The target is a bacterial HepT-like domain-containing protein.

Target sequence: MNDRFDEIPARIAQTLQLMQEMLRRLDSFESDIIPVLGKTADSVLIPVQILENAYTAVETLFLRISQAFENHLDSQRWHADLLEKMTLEVPGIRPQVLSTATYQRLAELMRFRHFKRYYFELDFDWRKTDFLVIVFRELVPLLKADLDRFGAALGSAIREKQENQESPDF

Starting minibinder sequence: MATEEEVREIFEEILDEFVEDLKKLIDSGSIDSFFEIYSMFVGLLKDFIKKNPGLEYLSPILSEFIKKKLSEVIREIFLN

Predicted complex (target, then binder):
């Protein structure tokens, strides 16, 4: 199996581990940091950075998945954006990666991908941040289910390729 | 025992030394997580109170010192 396909299961596992760590940090922030320091113009930057890091990790995984499968496609005929591409099955080439529910939550986070502007202003409000944390908490189990399904489909494809390589048609 | 002002001065010294070390870690790129930075400051307060039982009533005052130092550190990160 070439390096593109071989690394995807490990990248999925790494991404899901990061998602769980970000959830743990949000829980710890709420239980350990807020009671001491409160919800302030400064402390809002903690969940903001967590969400930015989580979205970046997911986006990086999707770029790697896209790169691994898109060398089988004419690039001039494949024009969907990255997130939208992950909702599509490409028959005979790539299984669907994202359900619609997962896509919708990722799209909410994507709108705030440029969190650095909010850092400079220090005016990122808690109402918007709390909403995005809710979206992220809903996203993680949905994303896990989607990536587990995609990983299983990828594992079946890898096994078929290995069996062809071991067949007696030398 | 120690007056409120003496406790504040001791804790402020601890914070200043910690902030100097933290700024070196941030400048080197060894730490860039707001969660980790805030957790370290909260840990300093908790450790200080643990070593000085009976001073829990000062936690709000000491946490205000932490908030001021955190604001300083955060502004240095964003001014780069």
């Amino acid at each position: 199996m070439n390096d593109r396909f071989d690394e995807i299961p490990a990248r999925i596992a790494q991404t899901l581990q990061l998602m769980q760590e970000m959830l743990r940090r949000l829980d710890s922030f709420e239980s350990d940091i807020i009671p001491v320091l409160g919800k302030t113009a400064d402390s809002v930057l903690i969940p903001v950075q967590i969400l930015e890091n989580a979205y970046t990790a997911v986006e990086t995984l999707f770029l790697r998945i896209s790169q691994a499968f898109e060398n089988h496609l004419d690039s001039q005929r494949w024009h969907a954006d990255l997130l939208e591409k992950m909702t599509l099955e490409v028959p005979g080439i790539r299984p669907q990666v994202l359900s619609t529910a997962t896509y919708q939550r990722l799209a909410e986070l994507m709108r705030f991908r440029h969190f650095k502007r909010y850092y400079f202003e220090l005016d990122f409000d808690w109402r918007k941040t709390d909403f995005l944390v809710i979206v992220f908490r809903e996203l993680v189990p949905l994303l896990k289910a989607d990536l587990d399904r995609f990983g299983a489909a990828l594992g079946s494809a890898i096994r078929e390729k290995q069996e062809n390589q071991e067949s007696p048609d030398f | 025992m120690a007056t409120e002002e003496e406790v504040r001065e001791i804790f402020e010294e601890i914070l200043d030394e910690f902030v100097e070390d933290l700024k070196k870690l941030i400048d080197s790129g060894s730490i860039d997580s707001f969660f980790e930075i805030y957790s370290m400051f909260v840990g300093l307060l908790k450790d200080f109170i643990k070593k000085n039982p009976g001073l829990e009533y000062l936690s709000p005052i000491l946490s205000e010192f932490i908030k001021k130092k955190l604001s300083e550190v955060i502004r240095e990160i964003f001014l780069n």

All structures and outcomes here are computed: a structure prediction model's score for the interface, rather than an experiment, decides how each variant fares.

## Variant 1: positions 34, 36 and 74

The binder takes three mutations: F to Y at position 34, E to Q at 36 and I to V at 74. In the starting design, which is the first template, F34 on helix 2 lies against target L45, I46, Q49 and Y119. Binder E36 forms a salt bridge with target R25, and I74 grazes target D42 and L45.

Predicted affinity falls, so the template stays. Y34 loses target Y119, neutral Q36 loses the salt bridge, and the backbone of binder D32 no longer hydrogen-bonds to target Q49. Any of these losses could contribute.

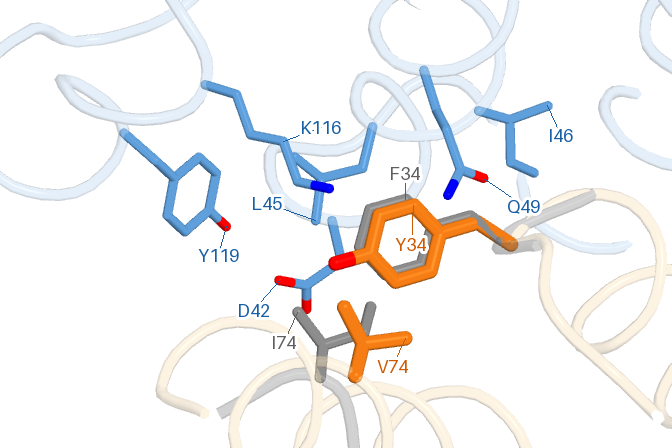
F to Y at position 34 and I to V at 74 near target L45, I46, Q49 and Y119, with old side chains gray, new ones orange and target residues blue. These views use one predicted model apiece and draw its polar contacts as dashes; some don't hold up in repeat predictions, and the text doesn't count them.

## Variant 2: positions 38, 66 and 78

This variant combines Y to E at position 38, I to W at 66 and F to Y at 78. Y38 contacts target I33, L37, D42, S43 and I46, hydrogen-bonding to the backbone of D42 and S43. On helix 3, I66 meets target L37, and F78 meets target Y119 and F120.

The combination is predicted to impair binding severely and is dropped. No reliable bound arrangement emerges, so the damage cannot be traced to one mutation.

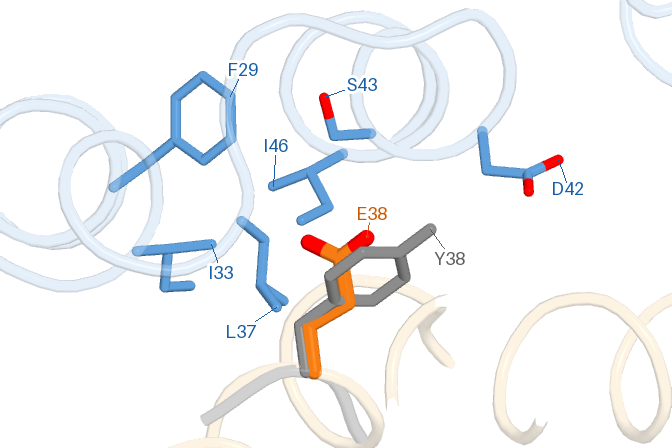
Y to E at position 38, overlaid on the template's pose near target I33, L37, D42, S43 and I46.

## Variant 3: positions 45, 67 and 78

The mutations are L to Y at position 45, K to M at 67 and F to T at 78. Binder L45 only brushes target V36. K67 rests on target L37 and hydrogen-bonds to its backbone, while F78 touches target Y119 and F120.

By the score, this variant is inferior to the template. Y45 settles against target V36, but M67 cannot make lysine's hydrogen bond, and the small T78 reaches only target F120. The losses may outweigh the added packing.

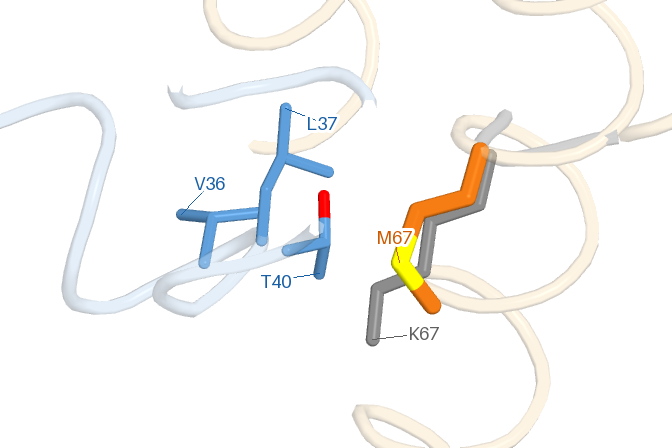
K to M at position 67, beside target V36, L37 and T40.

## Variant 4: position 35

The only mutation is F to T at position 35, where the ring sits among target R25, S28, I33 and I46.

Predicted affinity falls sharply, and the model cannot place the binder with confidence. Threonine is short and partly polar, so it probably cannot cover the two target isoleucines as the ring does. F35 stays.

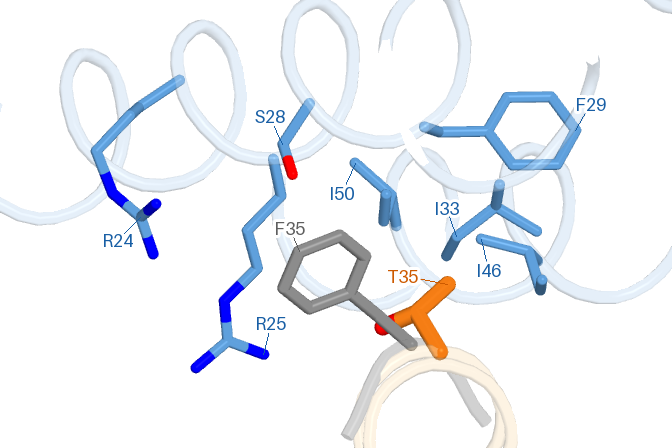
F to T at position 35, superimposed on the template's pose among target R25, S28, I33 and I46.

## Variant 5: positions 34, 46 and 70

F to Y at position 34 now comes with K to A at 46 and L to I at 70. F34 contacts target L45, I46, Q49 and Y119. Binder K46 just reaches target D32 and V36, and L70 grazes target L37.

The variant is far inferior by the score and is discarded. With no dependable model of the complex, contacts cannot explain the drop or single out a cause.

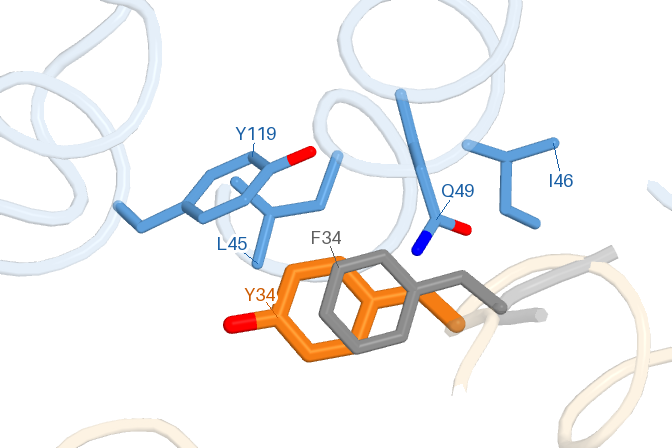
F to Y at position 34, laid onto the template's pose beside target L45, I46, Q49 and Y119.

## Variant 6: position 38

Y to E at position 38 is tried alone. It removes the ring that contacts target I33, L37, D42, S43 and I46, along with the hydroxyl that bonds to the target backbone.

The mutation is predicted to improve binding, and this variant becomes the template. E38 touches only target L37 and I46, while binder L70 gains target D42. Binder S33 and E36 lose their bonds to target R25, and I66 leaves target L37. These contacts do not readily explain the gain. The result does suggest that variant 2 suffers from its other mutations, or from the combination.

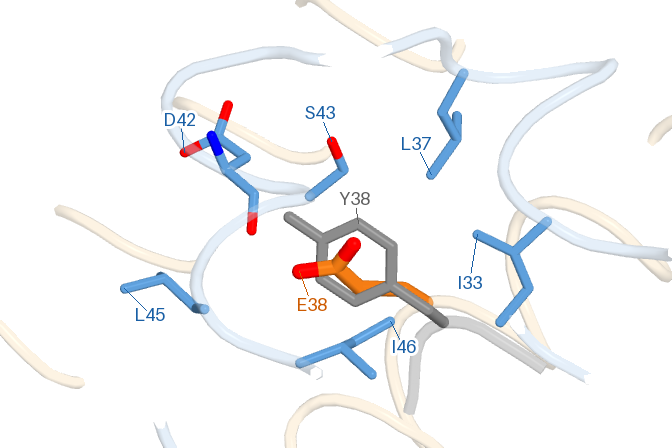
Y to E at position 38, near target I33, L37, D42, S43 and I46.

## Variant 7: positions 15, 56 and 71

The new template receives L to Y at position 15, E to P at 56 and S to N at 71. Neither L15 nor E56 has a lasting target contact, whereas S71 hydrogen-bonds to target D42.

A large fall in predicted affinity rules the variant out, and its placement is uncertain. Proline could disturb helix 3, tyrosine could crowd the binder's fold, or asparagine could spoil the hydrogen bond.

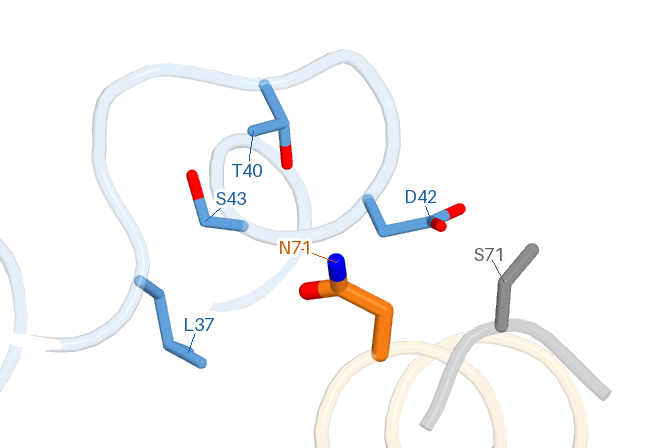
S to N at position 71, near target L37, T40, D42 and S43.

## Variant 8: position 34

Next is F to Q at position 34. In this template the ring lies on target L45, I46 and Q49, and the residue's backbone hydrogen-bonds to that same Q49.

Glutamine is predicted to impair binding greatly, and no convincing complex forms in the model. A polar amide is probably a poor substitute for a ring against leucine and isoleucine. The template keeps F34.

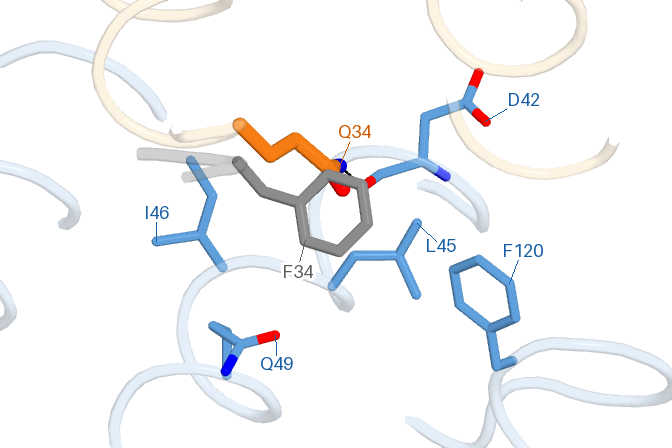
F to Q at position 34, beside target L45, I46 and Q49.

## Variant 9: position 40

M to L at position 40 alters a helix 2 residue that makes no consistent contact with the target.

Predicted affinity is essentially unchanged, and so the template stands. L40 also stays clear of the target, which likely explains why this swap of hydrophobic side chains matters little.

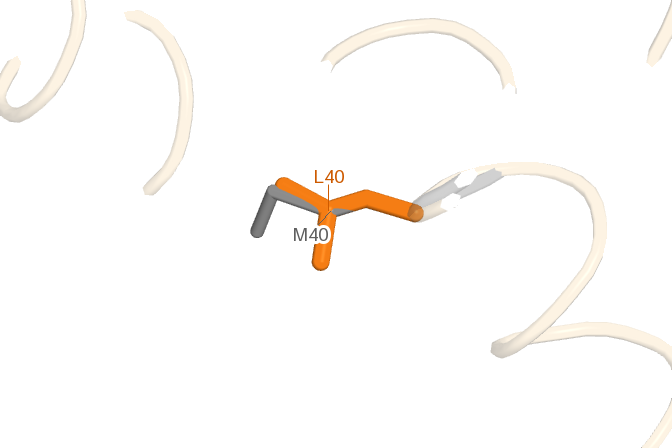
M to L at position 40, with no target residue close enough to draw.

## Variant 10: positions 34, 38 and 70

Here F to Y at position 34 joins E to F at 38 and L to I at 70. F34 touches target L45, I46 and Q49; E38 touches target L37 and I46; and L70 touches target L37 and D42.

Predicted affinity rises, and all three mutations enter the template. F38 spreads across target I33, L37, D42, S43 and I46, while Y34 and I70 keep their predecessors' partners. Binder E36 regains its salt bridge to target R25, F78 gains target L45, and L79 loses target F120.

Broader hydrophobic cover at position 38 is a plausible cause, though it is not isolated. Variant 5 shares the other two mutations, so its fall may reflect alanine at 46 or the different residue at 38.

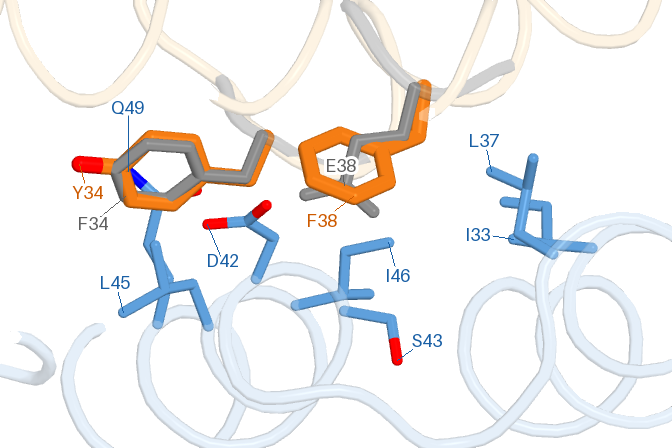
E to F at position 38 and F to Y at 34, with target I33, L37, L45, I46 and Q49.

## Variant 11: position 2

A to L at position 2 enlarges a loop residue near the binder's amino terminus that has no regular target partner.

The score puts this variant about level with the template, and it is not kept. L2 finds no partner either, so its extra hydrophobic surface presumably adds nothing to the interface.

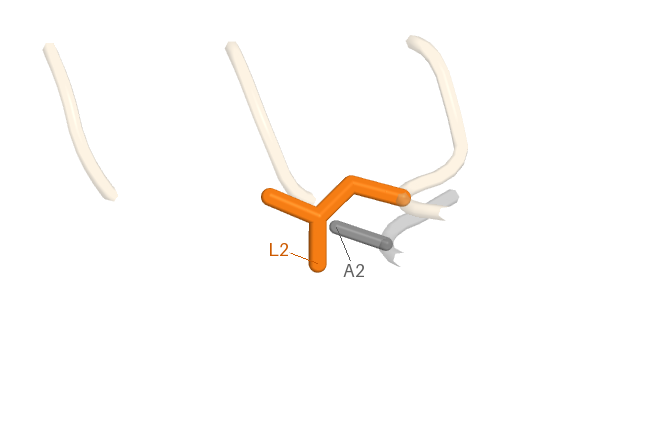
A to L at position 2, with no target residue within drawing range.

## Variant 12: position 12

E to R at position 12 reverses a charge on helix 1, where the glutamate does not engage the target.

Predicted affinity holds steady, and E12 remains. The arginine also makes no lasting contact, and is probably too far from the target for its charge to matter.

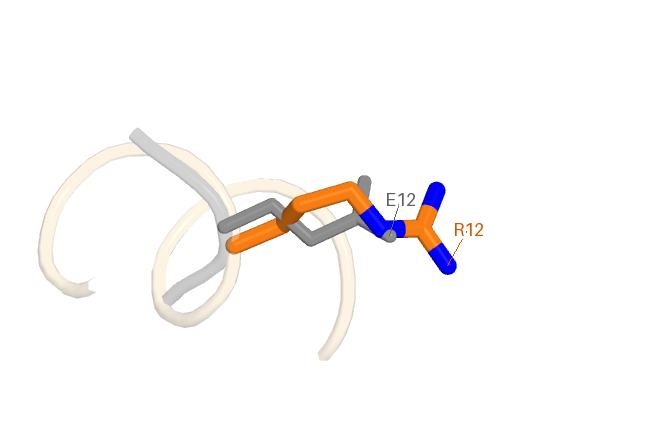
E to R at position 12, with no target residue near enough to show.

## Variant 13: position 34

Y to R at position 34 replaces the ring resting on target L45, I46 and Q49.

The result is far inferior by the score and is set aside. Yet R34 keeps those partners and adds a hydrogen bond to the backbone of target L45. Binder F35 gains target F29, while F78 loses target L45. One likely cost is holding a charged group against a hydrophobic patch, which an extra hydrogen bond may not repay.

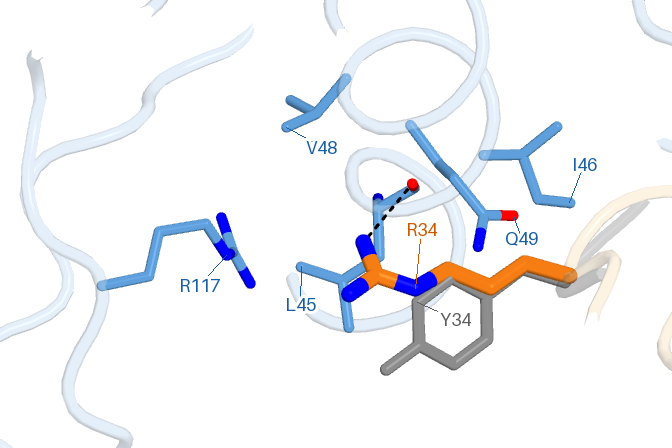
Y to R at position 34, near target L45, I46, V48, Q49 and R117.

## Variant 14: positions 54, 68 and 78

This variant carries G to D at position 54, K to E at 68 and F to Q at 78. Of the old residues, only F78 consistently touches the target, at L45 and Y119.

Together they are predicted to leave binding about the same, and none is adopted. Q78 loses contact, the E36 salt bridge disappears and I70 leaves target D42, while K67 gains a hydrogen bond to the backbone of target L37. The ring at 78 appears dispensable here, although the other changes could be compensating.

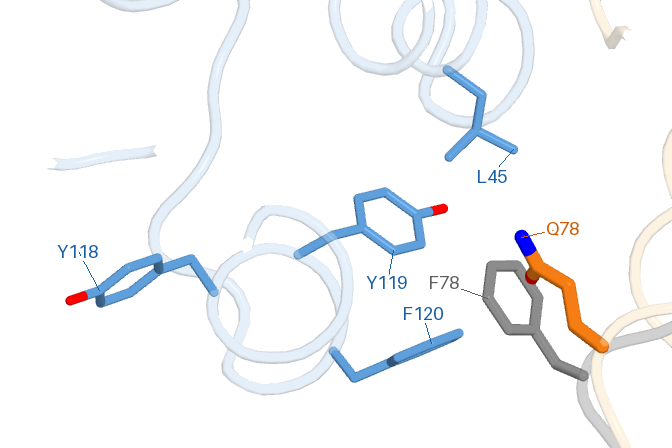
F to Q at position 78, near target L45, Y118, Y119 and F120.

## Variant 15: position 34

Y to F at position 34 removes the hydroxyl from the ring that contacts target L45, I46 and Q49.

There is no appreciable change in predicted affinity, so Y34 stays. F34 makes the same contacts, including the backbone hydrogen bond to target Q49. The hydroxyl thus seems unimportant, which points to position 38, position 70 or both as the source of variant 10's gain.

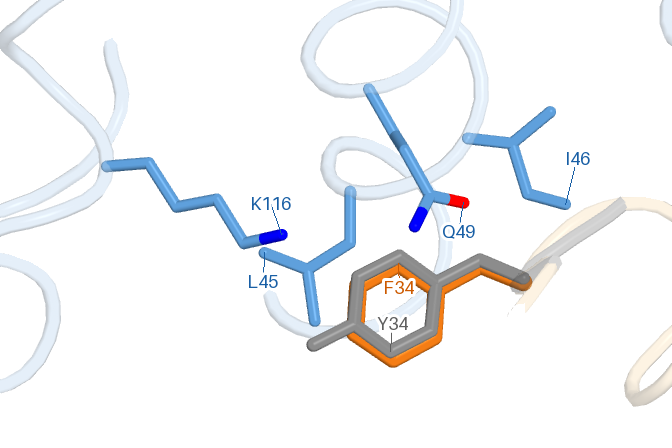
Y to F at position 34, beside target L45, I46, Q49 and K116.

## Variant 16: positions 33, 35 and 36

Three neighbors change: S to I at position 33, F to M at 35 and E to D at 36. All touch target R25, S33 through a hydrogen bond and E36 through a salt bridge. F35 also lies against target S28, I33 and I46.

Predicted affinity falls steeply, leaving the template in place. Binder I33 merely grazes target Q49, and the shorter D36 has no stable partner. M35 contacts target S28, F29, I33 and I46. All three positions therefore let go of target R25, which, along with losing the ring, may account for the fall.

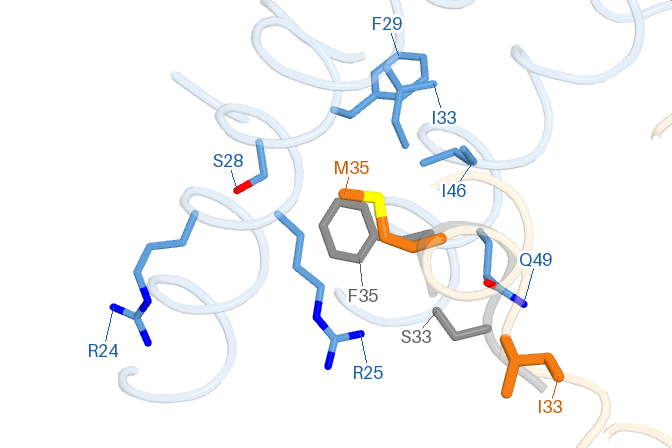
F to M at position 35 and S to I at 33, among target R25, S28, F29, I33, I46 and Q49.

## Variant 17: positions 34, 35 and 42

The mutations are Y to L at position 34, F to R at 35 and V to P at 42. Both old rings meet target I46 and residues around it, while V42 nestles against target I33, V36 and L37.

This set is predicted to impair binding heavily and is rejected. The model finds no trustworthy placement. Losing both rings, adding a charge and putting proline within helix 2 are all plausible causes.

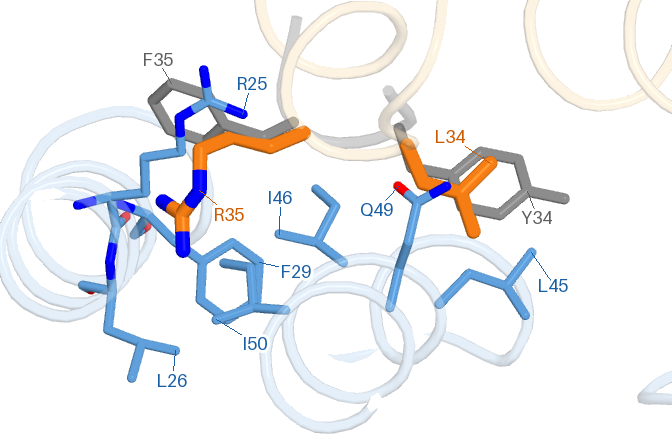
F to R at position 35 and Y to L at 34, overlaid on the template's pose near target R25, F29, L45, I46 and Q49.

## Variant 18: positions 34, 36 and 42

Y to F at position 34 is combined with E to R at 36 and V to D at 42. Y34 contacts target L45, I46 and Q49, E36 pairs with target R25, and V42 touches target I33, V36 and L37.

By the score, the variant is far inferior and is not retained. The binder shifts: F34 now meets target I33 and I46, binder R36 and D42 have no steady partners, and F38 loses target L37 and D42. Binder D32 trades its bond to target Q49 for a salt bridge to target R25, close to the like-charged target E21. Since F34 alone is neutral, the likely causes are the charge reversal facing target R25, the acid facing a hydrophobic patch, or both.

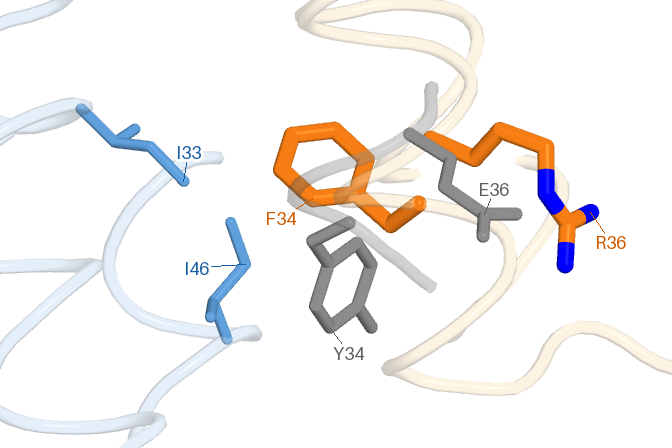
Y to F at position 34 and E to R at 36, with the template binder laid onto the new pose near target I33 and I46.

## The resulting design

The best design is variant 10, which is superior to the start by the score and has a confidently predicted interface. Its net mutations are F to Y at position 34, Y to F at 38 and L to I at 70.

Final sequence: MATEEEVREIFEEILDEFVEDLKKLIDSGSIDSYFEIFSMFVGLLKDFIKKNPGLEYLSPILSEFIKKKISEVIREIFLN

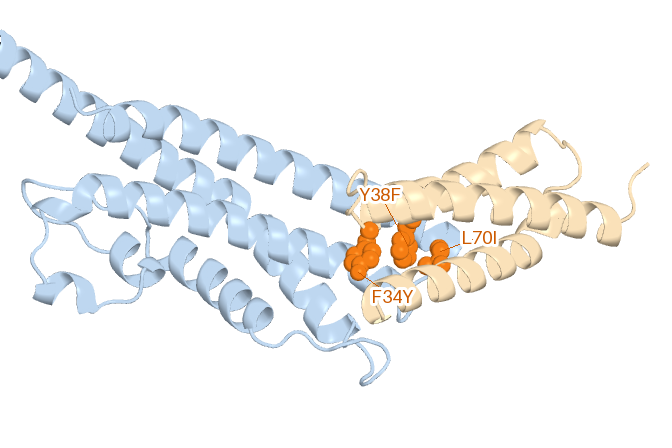
The whole final complex, with the target pale blue, the binder pale orange and side chains that differ from the start as orange spheres.

## What this target wants from a binder

The predictions favor a hydrophobic face on binder helix 2, laid across target I33, V36, L37, L45 and I46. Position 34 does best with an aromatic ring, F and Y serving about equally, and position 35 favors F. Position 38 is more permissive: E outscores Y, and F appears in the best design, though it is never tested alone. Position 42 seems suited to a small hydrophobic residue such as V, on evidence from combined mutations only.

Around this core, binder S33 and E36 bond to target R25, the backbones of binder D32 and Y34 bond to target Q49, and S71 bonds to target D42. The salt bridge looks optional, since variants 6 and 14 lose it without a net penalty. On helix 3, K67, I70, I74 and F78 add packing around target L37 and L45.

The predictions argue against Q or R at position 34 and T at 35. Less directly, they disfavor proline within the helices, an acid at 42 and a positive charge at 36. The single mutations away from the interface, at positions 2, 12 and 40, bring no predicted benefit.